A nanobody against a nuclear transport factor 2 family protein

Target, a nuclear transport factor 2 family protein from Pseudomonadota: MDKDSIRKLEDQRYAAMCAGDAQTLDKLLADTLVYTHSYGGADSKANYLDGIRAKKWQYRKIERPKENIQVHGDCAVVTGQVRIELLSDGKPKTLNSAYTNVWIKGPKGWQMVAWQSTPLPA

Starting nanobody: EVKLVESGGGLVQPGGSLRLSCAASGSISSLRFMGWYRQTPGKQRDLVADIFSDGDTYYGDSVKGRFTISRDNTKNTVYLQMNSLKPEDTAVYYCYGLTKRGTSYWGQGTQVTVSS

Backbone model:
Amino acid sequence: MDKDSIRKLEDQRYAAMCAGDAQTLDKLLADTLVYTHSYGGADSKANYLDGIRAKKWQYRKIERPKENIQVHGDCAVVTGQVRIELLSDGKPKTLNSAYTNVWIKGPKGWQMVAWQSTPLPA
Amino acid sequence: EVKLVESGGGLVQPGGSLRLSCAASGSISSLRFMGWYRQTPGKQRDLVADIFSDGDTYYGDSVKGRFTISRDNTKNTVYLQMNSLKPEDTAVYYCYGLTKRGTSYWGQGTQVTVSS
């Protein structure tokens, strides 16, 4: 099922984030990616991967208490909630966010083209 | 709480074989996704292999064809058969697991050394 394929790619993406594995992320992320962080600012794929390689973001733990996947042909929309523990520029942070991300099926298979998150209230 | 315990690491000559195991212990639900990463000193962790509960697998480019990941779902245990080992495979191998709720766990790592 296409939903199962997207779930597996999401599992691999989050594992790669926690591992700091820019090589796997490069395969999963579209060249046109816009990655909008929960506390503002958007990165291109290149800037995001540079941040991973430089340990600007060191993801320690990622939990997904909610995850919903909609597949519409070659487009998949994932919505949910994520709790992330990370070091951001060496400083510990915990993020609790609602999110939407989008995957597109292209010549290289499914790749994520957009990430957007919104901080949840306390 | 889930604890991942790796075993099977050690010293082996080039061309040799090793089999790693990773067992989940503690309070456990079925793990949805398990896998192996490896890390050499001073470098980032590299994907070795992933396995899903339905048996689907994915391999890092450098190990494809030489390593085989398998899973015993009744024991929540993952195995990594490593054949045709090269000095470049020398690393700490970390087990990784994901629960059905999306919570991730990492093991402490096991050293594999390939040296003549």
């Amino acid at each position: 099922m296409d939903k199962d394929s997207i779930r597996k790619l999401e599992d691999q993406r989050y594992a790669a984030m926690c591992a700091g594995d820019a090589q796997t992320l490069d395969k999963l992320l579209a060249d046109t990616l816009v990655y909008t962080h929960s506390y503002g600012g958007a990165d291109s794929k290149a800037n995001y991967l540079d941040g991973i390689r430089a340990k600007k973001w060191q993801y320690r733990k990622i939990e997904r208490p909610k995850e919903n996947i909609q597949v519409h042909g070659d487009c998949a929309v994932v919505t949910g909630q994520v709790r992330i523990e990370l070091l951001s520029d060496g400083k510990p942070k915990t993020l609790n966010s609602a999110y939407t991300n989008v995957w597109i099926k292209g010549p290289k298979g499914w790749q994520m083209v957009a990430w957007q998150s919104t901080p949840l209230p306390a | 709480e889930v604890k991942l315990v790796e075993s099977g690491g050690g010293l082996v000559q080039p061309g040799g074989s090793l089999r790693l195991s990773c067992a989940a212990s503690g309070s456990i639900s079925s793990l949805r996704f398990m896998g192996w990463y490896r890390q050499t000193p001073g470098k980032q962790r590299d994907l070795v292999a992933d396995i899903f509960s339905d048996g689907d697998t994915y391999y890092g480019d450098s190990v494809k064809g030489r390593f085989t990941i398998s899973r015993d779902n009744t024991k929540n245990t993952v195995y990594l058969q490593m054949n045709s080992l090269k000095p470049e495979d020398t690393a700490v191998y970390y087990c990784y697991g994901l629960t059905k709720r999306g919570t991730s766990y990492w093991g402490q790592g096991t050293q594999v050394t390939v040296s003549s």

The target site has a helical surface that runs from polar K8, D11 and Q12 to the more hydrophobic Y14, A15, C18 and A19. It also includes helical K27 and R53, a strand from R60 to E63, and loop residues D21 and R64. Numbering is sequential along each chain and follows no antibody scheme. All structures and binding effects here are computed, and however reasonable they look, none has been measured.

In the starting nanobody, R32 in CDR1 forms a salt bridge with target D11, while D54 and D56 in CDR2 pair with target K8. Binder F33, F52, Y96 and L98 lie against the helical surface, and framework Y37, Q44, D61 and W106 extend the interface. Every edit is to the binder. Each candidate is built on and compared with the baseline, the best design so far.

R32K with T103H is predicted to impair binding severely. The lysine keeps the salt bridge to target D11 and stays near the like charge of R64, but leaves R7. In CDR3, histidine rests on target E63 as threonine does. Binder Q44 loses its hydrogen bond to the target R53 backbone. These modest changes do not readily explain so large a drop.

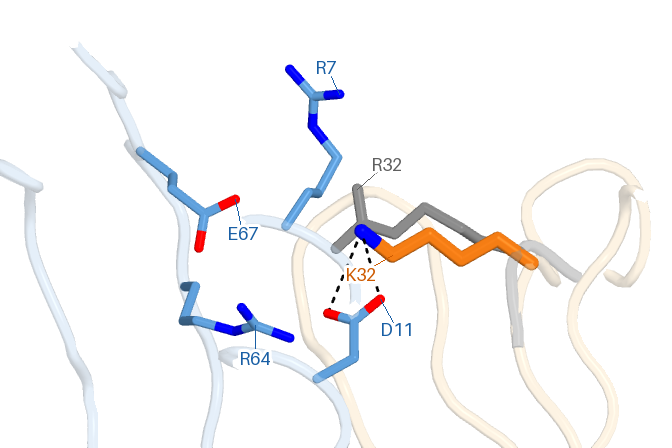
R32K beside target R7, D11, R64 and E67, with the old side chain gray, the new one orange and target residues blue. Only one of the repeated predictions is pictured each time, with dashes for its possible hydrogen bonds; the text goes by what most predictions agree on, which may be fewer bonds.

D54G with T103N is far inferior by the score. Glycine removes one of the carboxylates paired with target K8, while N103 preserves the contact with target E63. The lost salt bridge is a plausible cause, though its effect cannot be separated from that of T103N.

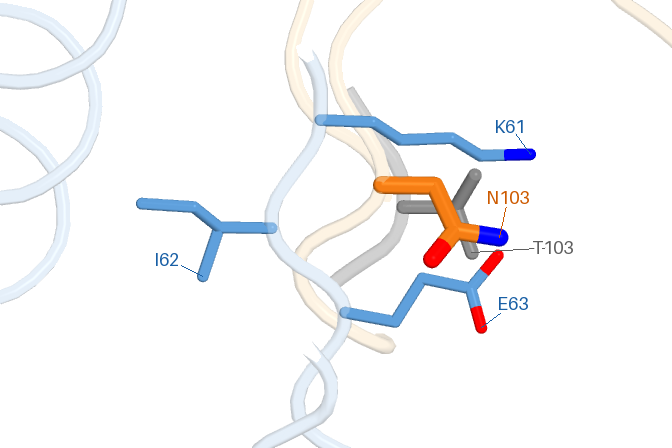
T103N with target K61, I62 and E63.

The pair F52D and L98F is predicted to be strongly deleterious. In CDR2, aspartate trades aromatic packing on target K8 and Q12 for a salt bridge to K8. In CDR3, F98 reaches target Y14 and A15 in place of D11, and binder G102 gains a backbone hydrogen bond to target I62. Another charge at K8 may be poor compensation for the lost ring.

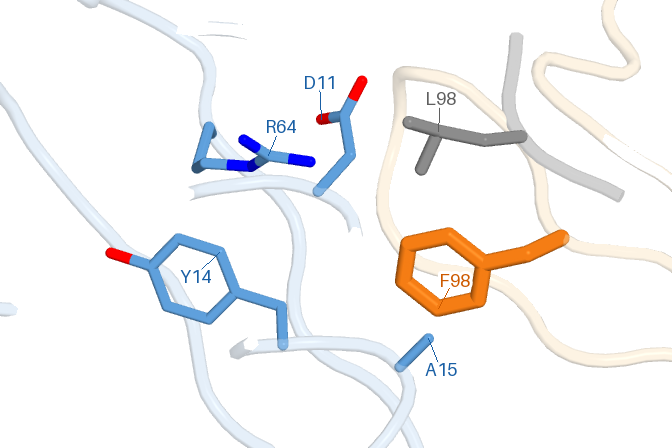
L98F among target D11, Y14, A15 and R64.

F33I, S53N and T99S together are predicted to be neutral. The smaller I33 in CDR1 keeps target Q12 but gives up D11, and binder D50 gains a hydrogen bond to Q12. Positions 53 in CDR2 and 99 in CDR3 make no lasting target contact before or after.

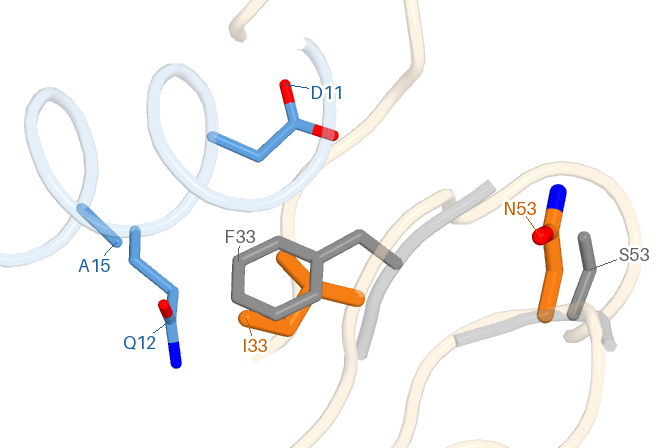
F33I and S53N with target D11, Q12 and A15.

A candidate carrying R32Y and the CDR3 edit R101K is predicted to bind much more weakly. No reliable pose emerges, so its contacts are unknown. Tyrosine cannot reproduce the salt bridge to target D11, which seems a likelier problem than replacing R101, a residue that only grazes target R64 and P65.

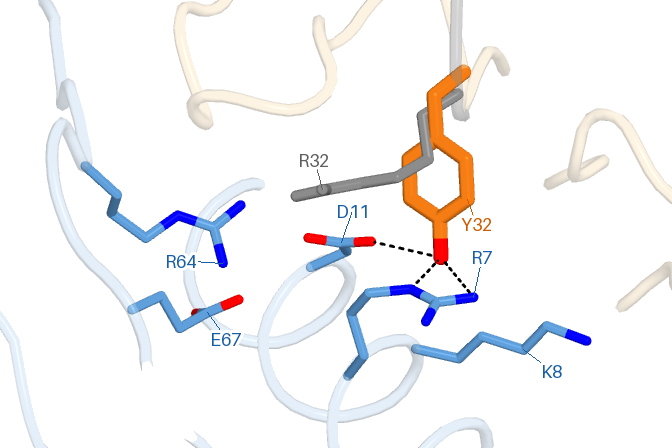
R32Y with target R7, K8, D11, R64 and E67.

Combining R32W with D56L is predicted to impair binding greatly. This binder also cannot be placed with confidence. The edits remove charged partners of both target D11 and K8, and hydrophobic replacements probably suit this polar end of the site poorly.

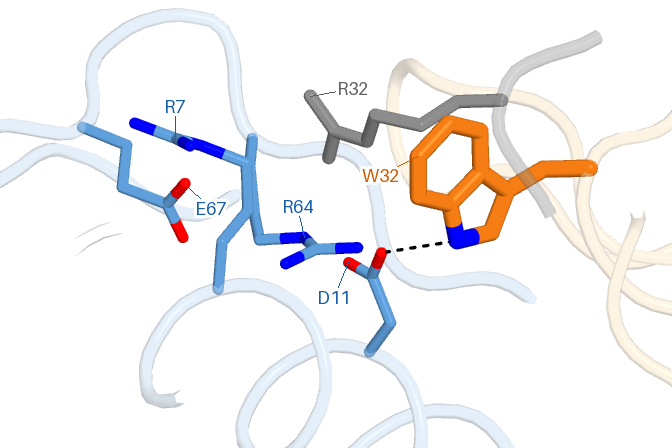
R32W with target R7, D11, R64 and E67.

F52Q with Y96W is inferior by the score. In CDR3, W96 extends from target A15 to A19, but Q52 loses the packing on target K8 and Q12 and only brushes D11. The pose shifts, bringing binder D50 and Y58 to target Q12 and breaking the salt bridge from binder D54 to target K8. The losses around K8 may outweigh the gains.

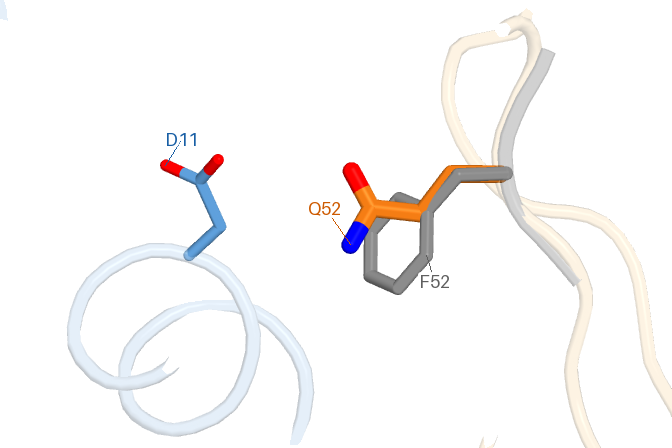
F52Q near target D11, with the old binder laid onto the new pose.

F33I, T99S and S104P together are predicted to improve binding. In CDR3, P104 settles against target C18, R60 and K61, where serine makes only glancing contact. I33 barely reaches target Q12, S99 stays off the target, and binder L98 leaves target D11. Since F33I and T99S also appear in the neutral candidate, the proline ring is the likeliest contributor, although that comparison also differs by S53N. All three edits enter the baseline.

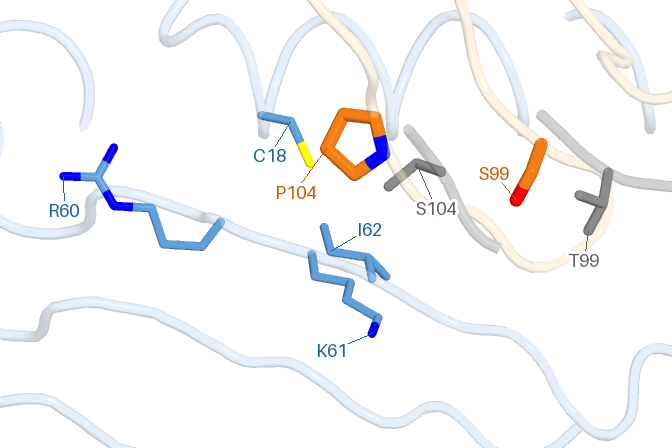
S104P and T99S with target C18, R60, K61 and I62.

With F52Y and L98W, the binder is predicted to bind more weakly. Y52 adds a hydrogen bond to the target K8 backbone but loses Q12. W98 covers target Y14 and C18 as well as A15. Meanwhile binder P104 loses target K61, and binder R101 approaches that lysine's positive charge. The bulky indole may disturb the rest of CDR3.

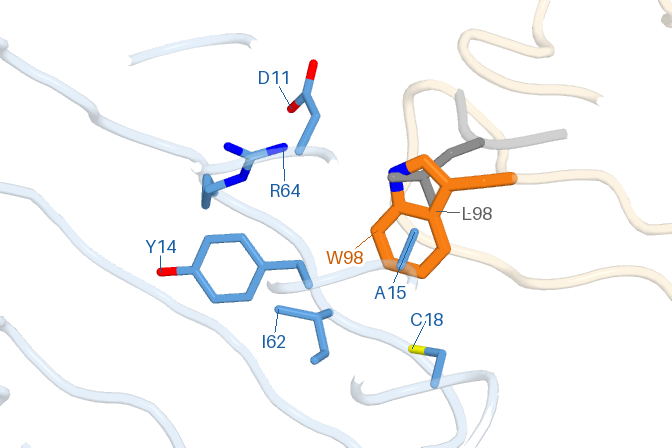
L98W among target D11, Y14, A15, C18, I62 and R64.

R101N with P104T is superior by the score. N101 keeps the backbone hydrogen bond that arginine makes with target R64 in the baseline. T104 gives up the proline's packing and only skims target C18, but binder I33 and L98 now meet target D11, and binder Q44 recovers its bond to target R53. Less positive charge beside the basic strand may help, as may the restored contacts. Both edits are carried forward.

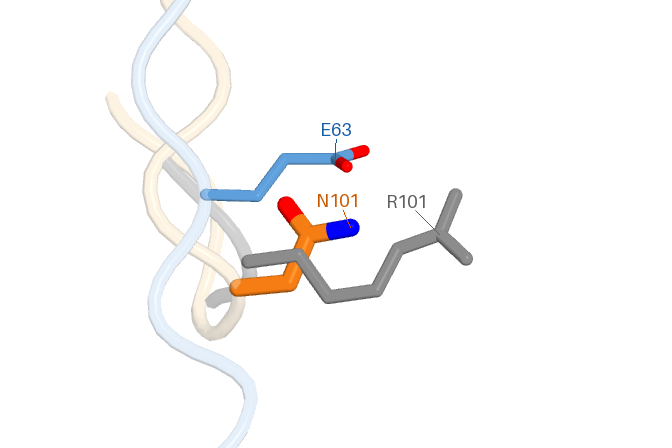
R101N near target E63.

S53N with N101R is predicted to leave binding about unchanged. Position 53 still has no stable contact, and the bond from position 101 to target R64 persists, as suits an interaction between backbones. This weakens the idea that removing the arginine's charge alone explains the preceding gain. The baseline keeps S53 and N101.

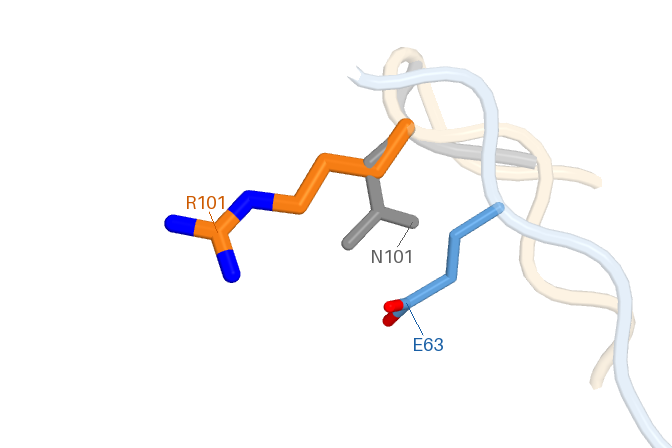
N101R near target E63.

Y58E and G102Y are predicted to be highly deleterious together. Position 58 in CDR2 remains at the fringe of target Q12, while Y102 in CDR3 lies against target R64. Hydrogen bonds from binder N101 to target R64 and from binder D50 to target Q12 disappear. Glycine may allow a backbone shape that tyrosine cannot, though the added acid could also contribute.

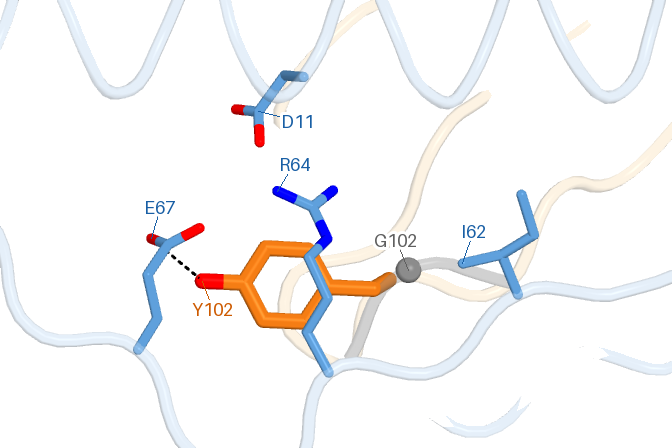
G102Y with target D11, I62, R64 and E67.

R32Q, F52Y and L98F give a candidate about level with the baseline by the score. Q32 loses the salt bridge to target D11, and Y52 keeps target K8 but not Q12, which also loses binder I33 and D50. F98 spreads over target Y14, A15 and C18, and binder G102 bonds to the target I62 backbone. These gains may offset the losses, so R32 appears replaceable in some settings. None of the edits is kept.

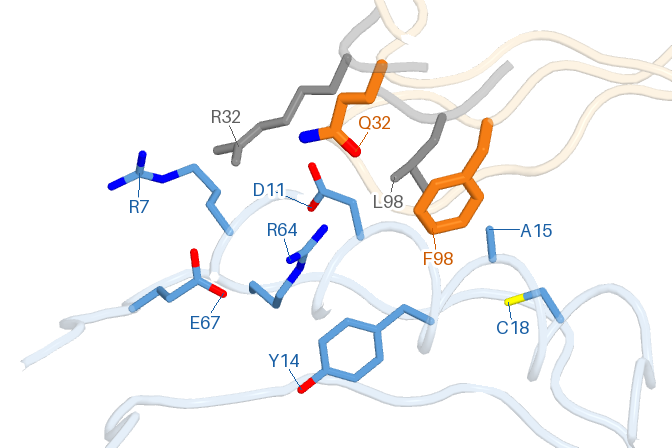
R32Q and L98F with target R7, D11, Y14, A15, C18 and R64.

The I33N and Y58H candidate is predicted to bind far more weakly. N33 loses the isoleucine's packing against target D11 and Q12. H58 gains a hydrogen bond to Q12, and binder F52, T103 and W106 add contacts, without rescuing the design. Position 33 probably needs a nonpolar side chain, even against polar neighbours.

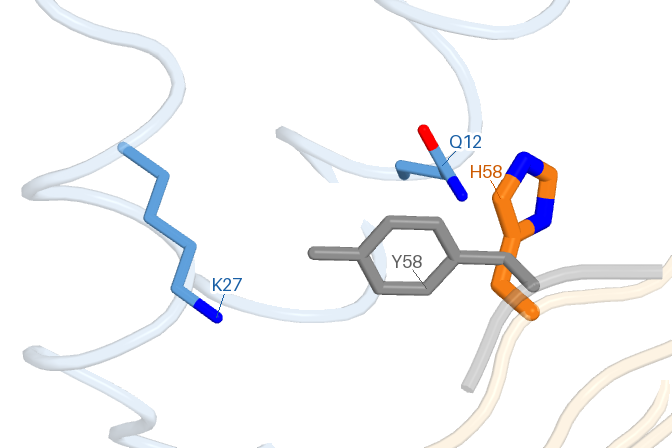
Y58H with target Q12 and K27.

Together, D54E, D56N and Y96N are predicted to impair binding sharply. The complex has no dependable pose from which to read contacts. One partner of target K8 is lengthened, the other loses its charge, and the ring over target A15 is removed. Any of these could matter.

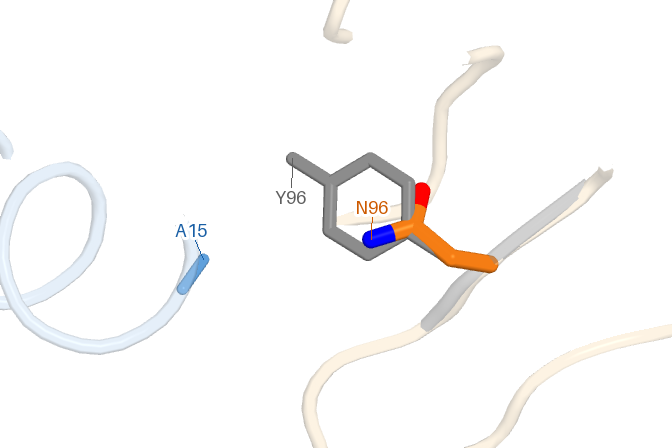
Y96N near target A15, with the variant laid onto the earlier design's pose.

F52Q, Y96I and T104M are predicted to be deleterious as a set. Q52 holds target K8 but loses Q12, and I96 no longer reaches target A15. M104 does cover target A15 and C18, but this apparently fails to make up for the missing aromatic rings.

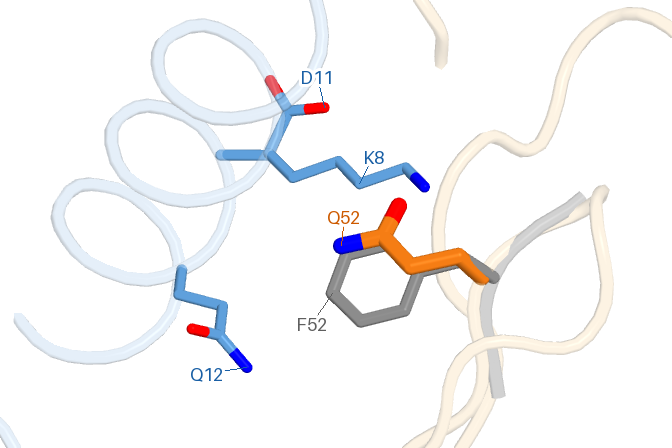
F52Q with target K8, D11 and Q12.

With L31F and T104P, the nanobody is predicted to bind more tightly. P104 sits against target C18 and R60, while position 31 in CDR1 has no steady contact as either residue. Binder L98 gains target Y14 and A15, binder R32 moves from target R7 to R64, and binder I33 loses target D11. Proline packing may help, but an earlier gain accompanies its removal, so context or an indirect effect of F31 may matter too. Both edits join the baseline.

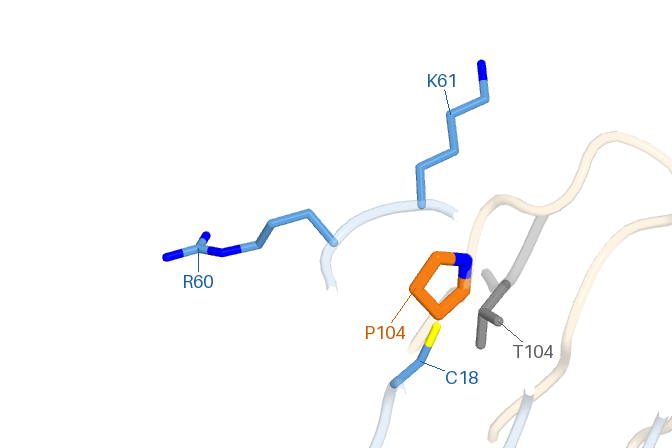
T104P with target C18, R60 and K61.

This baseline is the best design overall, far superior to the start by the score and with a confidently modelled interface. It carries L31F, F33I, T99S, R101N and S104P.

Final nanobody: EVKLVESGGGLVQPGGSLRLSCAASGSISSFRIMGWYRQTPGKQRDLVADIFSDGDTYYGDSVKGRFTISRDNTKNTVYLQMNSLKPEDTAVYYCYGLSKNGTPYWGQGTQVTVSS

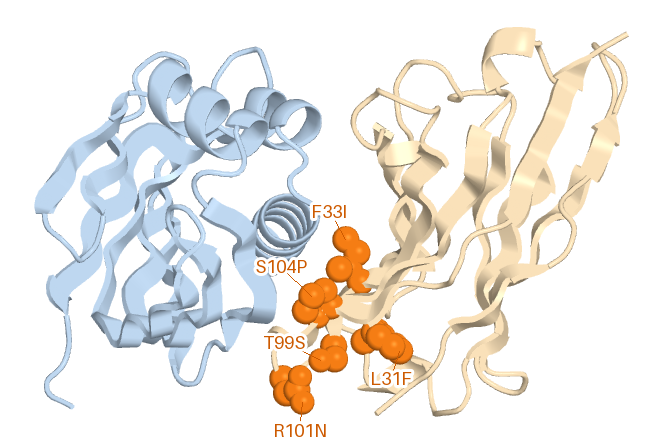
The final complex, with the target pale blue, the binder pale orange and side chains that differ from the start as orange spheres.

Because every candidate combines edits, preferences at single positions remain inferences. At the polar end of the site, the predictions favor complementary charges: binder D54 and D56 around target K8, and binder R32 opposite target D11. Beside them they favor nonpolar packing, with binder F52 across target K8 and Q12 and isoleucine or phenylalanine at binder position 33. The final model also has hydrogen bonds from binder D50 to target Q12 and binder Y37 to target D21, and a salt bridge from binder D61 to target K27.

Over the hydrophobic patch, the predictions favor binder L98 on target Y14 and A15, with binder Y37 and W106 on target A19. Along the strand they favor glycine at binder position 102, whose backbone bonds to target I62, and a compact residue at 104, with proline against target C18 and R60 in the best design and threonine also workable. They disfavor candidates that strip the acids from around target K8, put a large aromatic at binder position 32 or 102, put a nonaromatic polar residue at 33 or 52, or replace binder Y96 or T103. Added contacts often fail to improve the prediction when existing salt bridges, backbone bonds or nonpolar packing are lost along the way.